# Mutating an antibody Fv against the molybdopterin synthase sulfur carrier subunit

The target is the molybdopterin synthase sulfur carrier subunit from Planctomycetota.

Target sequence: MGRVADEGIMLQVKLFAQARQLAGSTQIELPWSDGQNVSRLKTELGQRCPALVPLIPSLLVAINNVYAANEAEIRCSDEVACFPPVSGG

Starting Fv, with heavy (HC) and light (LC) chains each numbered sequentially: VH: QVQLVQSGAEVQKPGASVKVSCKASGYTFTDYLMNWVRQATGQGLEWMGWMNPEYGITGYAQKFQGRVTLTRNTSISTAYMELTSLRSEDTAVYYCATMPRIPPPGKDYFPYWGQGTLVTVSS VL: DIQLTQSPSSLSASVGDSVTITCRASQGTYSDLAWYQQRPGKVPEVLIYATSSLASGVPSRFSGSGSGTDFTLTISSLQPEDVATYYCQKWYLGISTFGQGTRLEIK

Here is the predicted structure of the unmutated complex.
Amino acid sequence: MGRVADEGIMLQVKLFAQARQLAGSTQIELPWSDGQNVSRLKTELGQRCPALVPLIPSLLVAINNVYAANEAEIRCSDEVACFPPVSGG
Amino acid sequence: QVQLVQSGAEVQKPGASVKVSCKASGYTFTDYLMNWVRQATGQGLEWMGWMNPEYGITGYAQKFQGRVTLTRNTSISTAYMELTSLRSEDTAVYYCATMPRIPPPGKDYFPYWGQGTLVTVSS
Amino acid sequence: DIQLTQSPSSLSASVGDSVTITCRASQGTYSDLAWYQQRPGKVPEVLIYATSSLASGVPSRFSGSGSGTDFTLTISSLQPEDVATYYCQKWYLGISTFGQGTRLEIK
């Protein structure tokens, strides 16, 4: 698996359920820069994992185990996870 | 060393289908997307779609949606492109080309290409 | 979808000349651009990736630049082996787009 690392900070993003299946990976590293938010994370995820593009509008993002809106900021130390919407019980 | 070896030239009639193979070696087949690109004689490059070999997931260019099917057989490291309802405008050289399955920044291009397969559609 | 329009469609120049080929994207994206060289009768080969990085073995007379919607490939000190068609390419959100190509001839 080839990964090009730069000298910047890499954010670890965990992928669950259909998101994991479509990406073919349980996690992915995305570049982080000051001002990163959920919306930018979703765009970068689709750029790296084209299979996820159709899922992105409905994709749920949790920051430190709390669901977050598209405008929520992501800090370099945050734990980030992505999953498709769960069905109501 | 990476090699992508494609099946031989094909001649088909309008309305038929064609299936081109691309056998990969020199890398882990499931670590890279397989893309397909065609080029009519004297014309430019036209991207057709990508296929993720691990799960068989695909994405297609809108122009080819409904006519192209990209598949693979991982046990023999071979990708396939099938194009149906052929027309004379489909006469072209068809290439397979790789890119990393999860490309890092700046690595979203095609470093390795097959030799091309000429498909001629004529009545 | 992103469209890429190259200019000029063809050009003719002398050995030793400097030439510039442009590639314009129909909308701005944060994504890199690649350039490919296809010599007559050969398969395309990557020349420049990440907008400005030379692929392995590519001579330093080739350079790329640009951002947003406007990108350029510059070939300084043209050589006879540079006769080819040049294509720009972008990958954005699961779709690859090529420019229509620029045919370079040496007079």

Every structure and every effect on binding described here comes from computation rather than experiment.

## Round 1: HC tyrosine 55 to arginine and HC proline 105 to aspartate

In this variant, predicted recognition of the target is far poorer than in the starting design, which remains the parent sequence. Originally, HC Tyr55 grazes target Gln21 and Gly24, while HC Pro105 rests against target Arg48. The variant cannot be placed reliably, so its contacts offer no explanation.

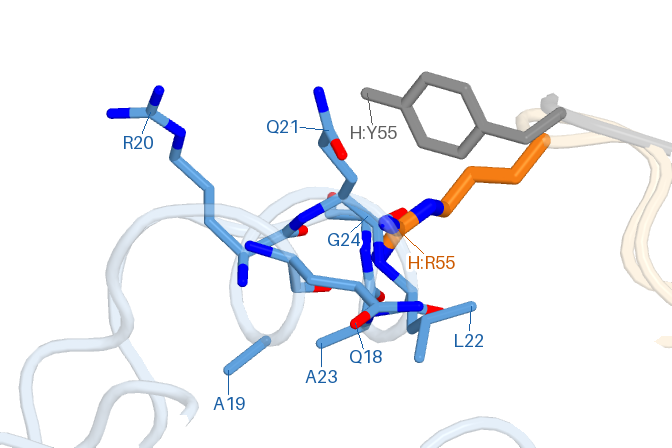
HC tyrosine 55 to arginine, overlaid on the parent pose near target Gln21 and Gly24, with the old side chain gray, the new orange and target residues blue. Each close-up shows one of several predicted models, with close polar atoms joined by dashes; the text follows the consensus of the predictions, so the two can differ.

## Round 2: HC proline 105 to glycine and LC glycine 94 to proline

This pair is strongly unfavorable for predicted binding. In the parent sequence, HC Pro105 meets target Arg48 and LC Gly94 skims target Gly46 and Pro50. No dependable pose emerges, though loosening one loop while stiffening another could distort both.

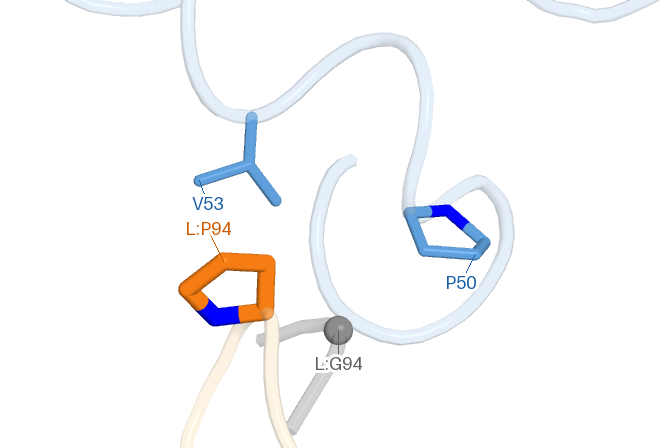
LC glycine 94 to proline, overlaid on the parent pose near target Pro50 and Val53.

## Round 3: HC arginine 101 to proline and LC serine 31 to glycine

When these mutations enter the binder, predicted affinity falls sharply. HC Arg101 donates a hydrogen bond to the backbone of target Ala23, which proline cannot do, and LC Ser31 only brushes target Gln47. With the variant's pose uncertain, the cause stays open.

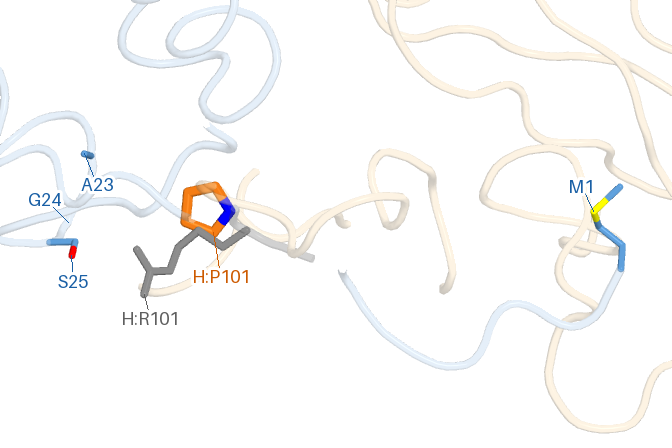
HC arginine 101 to proline beside target Ala23, Gly24 and Ser25.

## Round 4: HC tyrosine 55 to glutamine and HC isoleucine 57 to glutamine

The computed effect on binding is favorable, and the variant becomes the parent sequence. HC Gln55 replaces a glancing contact with a hydrogen bond to the backbone of target Gln21. Where isoleucine leaned on target Leu22, HC Gln57 bonds to that residue's backbone and lies against target Ala51. Flexible amides appear to suit this accessible main chain, although neither mutation is tested alone.

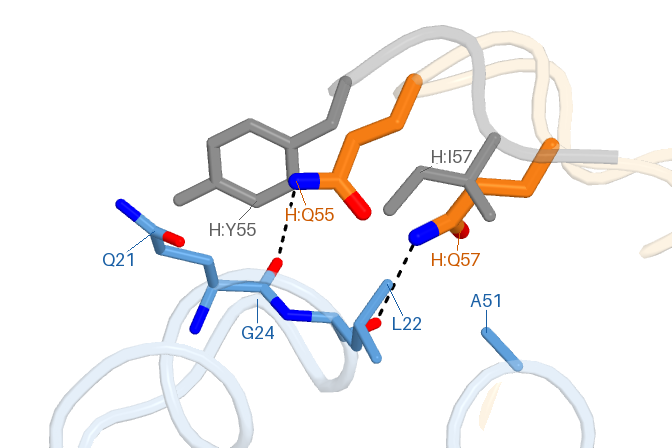
HC tyrosine 55 and isoleucine 57, each changed to glutamine, near target Gln21, Leu22 and Ala51.

## Round 5: HC glutamine 55 to serine and LC leucine 93 to histidine

In predicted binding, the parent sequence holds a large advantage over this variant, which has no reliable pose. Serine may be too short to keep the bond from HC Gln55 to target Gln21. Polar histidine may also fit poorly where LC Leu93 covers target Thr43, Gly46 and Val53.

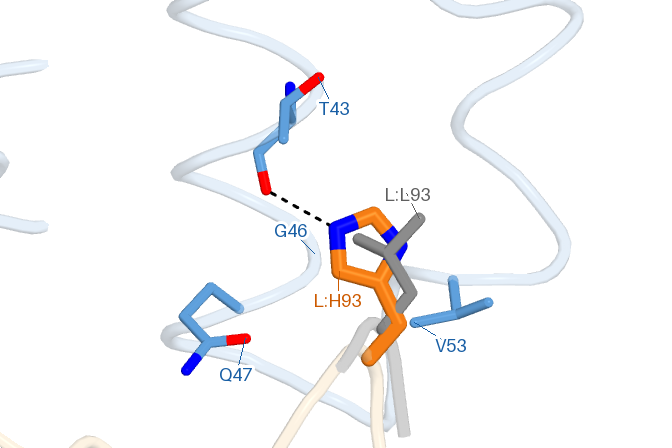
LC leucine 93 to histidine among target Thr43, Gly46, Gln47 and Val53.

## Round 6: HC arginine 101 to leucine and HC proline 104 to isoleucine

The variant's modelled affinity comes out far behind that of the parent sequence. HC Arg101 now only grazes target Ala23 and Arg48, and HC Pro104 scarcely reaches the latter. Such faint contacts do not explain the loss, and the new pose is unresolved.

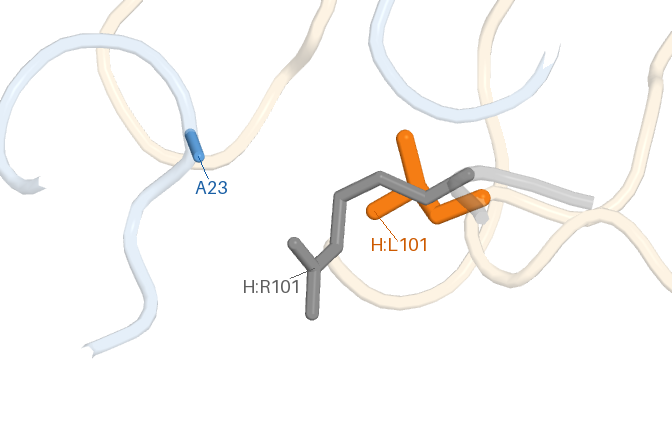
HC arginine 101 to leucine, overlaid on the parent pose near target Ala23.

## Round 7: HC leucine 33 to glycine and HC proline 104 to isoleucine

In this variant, predicted recognition is much poorer than in the parent sequence, and no trustworthy pose is found. Glycine removes the HC Leu33 side chain that sits against target Pro50. Replacing HC Pro104, despite its slight contact, may alter the loop's shape.

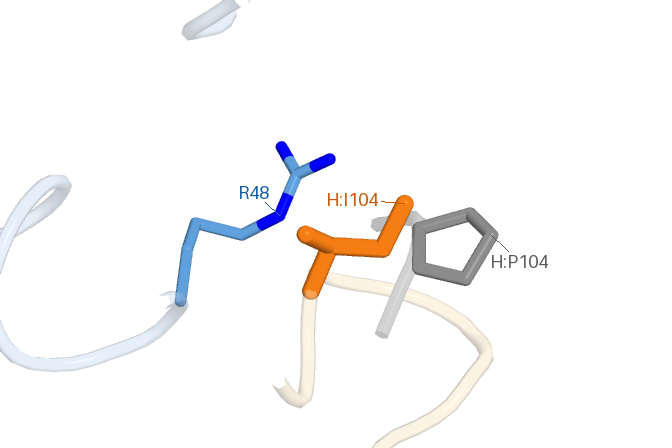
HC proline 104 to isoleucine, overlaid on the parent pose near target Arg48.

## Round 8: HC isoleucine 102 to lysine and HC aspartate 108 to asparagine

These mutations are favorable for predicted binding, and both are carried forward. HC Lys102 trades isoleucine's contact with target Ile28 for packing against target Cys49 and hydrogen bonds to target Ser25 and the Ala23 backbone. HC Asn108 bonds to target Arg48 and the Gln47 backbone, whereas aspartate in the parent sequence only brushes Gln47.

HC Pro103 and Pro105 also gain packing against target Pro50 and Arg48, respectively. Together these gains seem to outweigh the loss of the HC Trp50 and Gln57 contacts with target Ala51, and of a bond from LC Trp91 to the target Gln47 backbone.

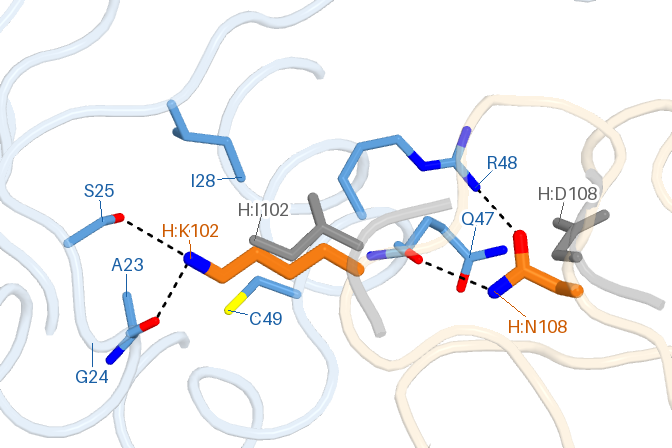
HC isoleucine 102 to lysine and aspartate 108 to asparagine, near target Ala23, Ser25, Gln47 and Arg48.

## Round 9: HC proline 103 to aspartate and HC proline 105 to phenylalanine

With both replacements in the binder, expected affinity drops steeply. Both prolines lie against target Arg48, and HC Pro103 also bonds to it through its backbone. The variant's placement is uncertain, but the rings may provide a shape that neither charge nor bulk replaces.

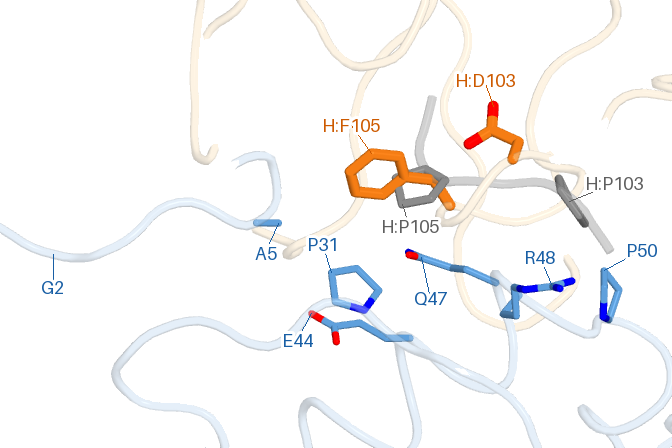
HC proline 103 to aspartate and proline 105 to phenylalanine, near target Pro31, Arg48 and Pro50.

## Round 10: LC tyrosine 92 to phenylalanine and LC leucine 93 to serine

The predicted effect on binding is unfavorable. LC Phe92 keeps tyrosine's contact with target Thr43. LC Ser93 retains its backbone bond to target Gln47 but loses leucine's packing against target Thr43 and Gly46, the likelier source of the decline.

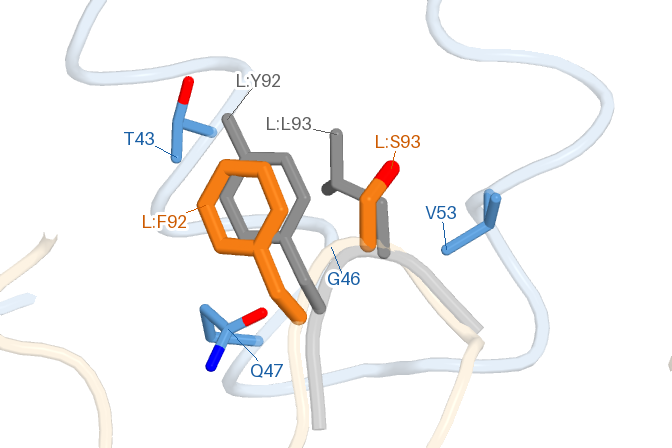
LC tyrosine 92 to phenylalanine and leucine 93 to serine, near target Thr43, Gly46 and Gln47.

## Round 11: HC proline 104 to leucine and LC tyrosine 30 to serine

Against this variant, the parent sequence has a wide advantage in computed binding. LC Tyr30 lies across target Thr43 and Gln47 and hydrogen-bonds to target Glu44, probably beyond serine's reach. Losing HC Pro104 may also matter, but there is no credible pose to inspect.

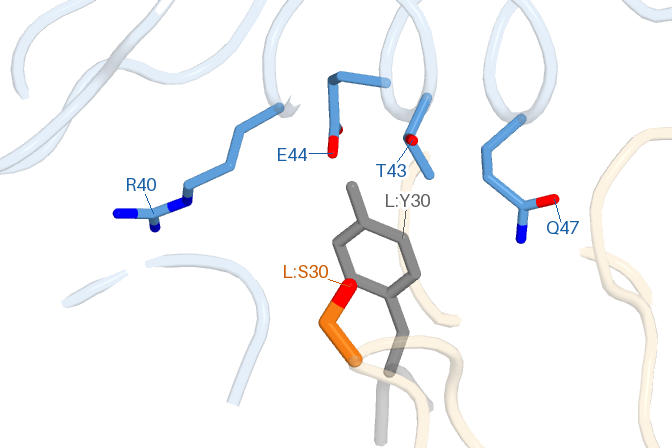
LC tyrosine 30 to serine, overlaid on the parent pose near target Thr43, Glu44 and Gln47.

## Round 12: HC asparagine 108 to aspartate and LC serine 31 to asparagine

This variant's predicted affinity comes out ahead, making it the parent sequence. The restored HC Asp108 bonds to target Gln47 and forms a salt bridge with target Arg48, where asparagine offered a neutral hydrogen bond. LC residue 31 makes no lasting contact before or after, so charge pairing is the more plausible cause, though it is not isolated.

Elsewhere, HC Trp50 regains target Ala51, the HC Pro104 backbone bonds to target Arg48, and LC Asp32 bonds to target Gln47.

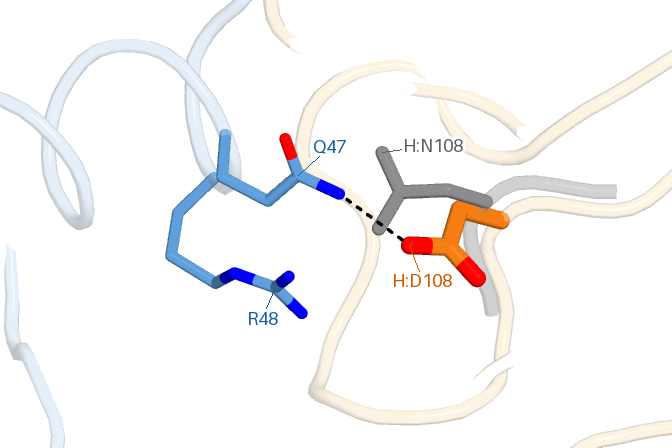
HC asparagine 108 to aspartate beside target Gln47 and Arg48.

## Round 13: HC lysine 102 to isoleucine and HC proline 103 to lysine

In this variant, modelled recognition is far poorer than in the parent sequence. HC Ile102 touches target Ile28 and Cys49 but lacks lysine's hydrogen bonds. HC Lys103 keeps proline's contacts and adds bonds to the target backbone, as does HC Arg101. However, target Arg48 loses its salt bridge with HC Asp108 and its bond to HC Pro104, perhaps disturbed by the new positive charge or a looser loop.

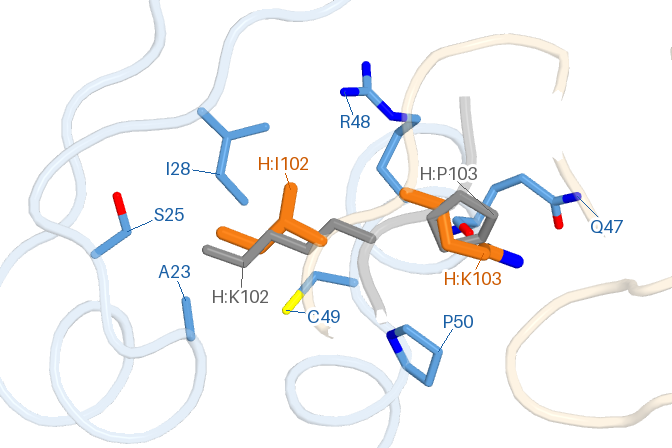
HC lysine 102 to isoleucine and proline 103 to lysine, near target Ser25, Ile28 and Arg48.

## Round 14: LC tryptophan 91 to phenylalanine and LC leucine 93 to phenylalanine

This combination is highly unfavorable for predicted binding. LC Phe91 still engages target Gln47 and Pro50, and LC Phe93 extends leucine's contacts to target Val53 and Ile56. HC Trp50 loses target Ala51, but the contacts hardly account for so large a decline.

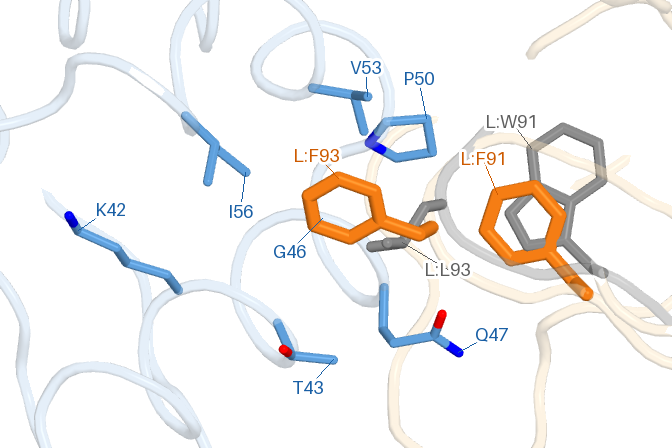
LC tryptophan 91 and leucine 93, each changed to phenylalanine, near target Gln47, Pro50 and Val53.

## Round 15: HC proline 104 to aspartate and LC leucine 93 to threonine

When this pair is introduced, computed affinity falls markedly, and no pose is well supported. Aspartate may unsettle the backbone through which HC Pro104 bonds to target Arg48. Threonine offers less nonpolar surface than LC Leu93 for target Thr43 and Gly46.

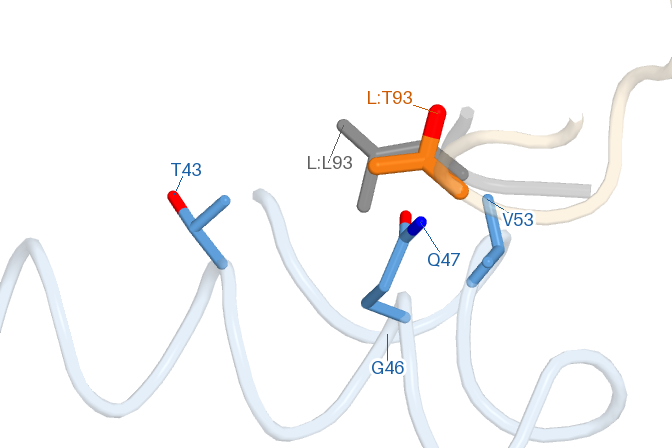
LC leucine 93 to threonine, overlaid on the parent pose near target Thr43 and Gly46.

## Round 16: HC lysine 102 to tyrosine and LC tyrosine 30 to serine

The expected effect on binding is unfavorable. HC Tyr102 keeps the contacts with target Ala23 and Cys49 but loses the Ser25 bond. LC Ser30 gives up target Thr43 and Glu44 and merely grazes Gln47. HC Leu33 and Pro103 also release target Pro50, and new contacts elsewhere apparently fail to compensate.

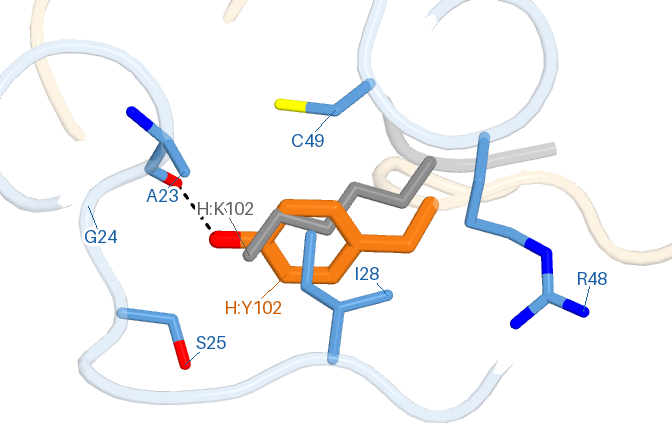
HC lysine 102 to tyrosine near target Ala23, Ser25 and Cys49.

## What the target asks of a binder

The best design comes from round 12 and is predicted to bind far better than the start, with a confidently modelled interface. Its new residues are HC Gln55, Gln57 and Lys102, and LC Asn31.

Final sequence: VH: QVQLVQSGAEVQKPGASVKVSCKASGYTFTDYLMNWVRQATGQGLEWMGWMNPEQGQTGYAQKFQGRVTLTRNTSISTAYMELTSLRSEDTAVYYCATMPRKPPPGKDYFPYWGQGTLVTVSS VL: DIQLTQSPSSLSASVGDSVTITCRASQGTYNDLAWYQQRPGKVPEVLIYATSSLASGVPSRFSGSGSGTDFTLTISSLQPEDVATYYCQKWYLGISTFGQGTRLEIK

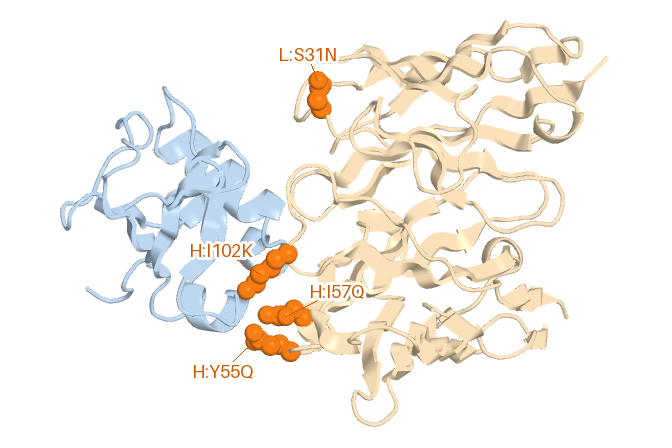
The final complex, with the target pale blue, the binder pale orange and side chains differing from the start as orange spheres.

Because mutations come in pairs, preferences at single positions are inferences. The predictions favor an interface centered on target Gln47, Arg48 and Pro50. Acidic HC Asp108 and LC Asp32 supply polar partners, rigid HC Pro103, Pro104 and Pro105 cradle target Arg48, and hydrophobic HC Leu33, HC Trp50 and LC Trp91 cover target Pro50.

Along target Gln21 to Ser25, they favor long hydrogen-bonding side chains: glutamine at HC 55 and 57, and lysine at HC 102. Against the target helix bearing Thr43 and Glu44, they favor tyrosine at LC 30 and leucine at LC 93.

The predictions disfavor variants that replace those HC prolines or HC Arg101, shorten LC Tyr30, or exchange LC Leu93 for a polar or aromatic residue, even when the change adds contacts.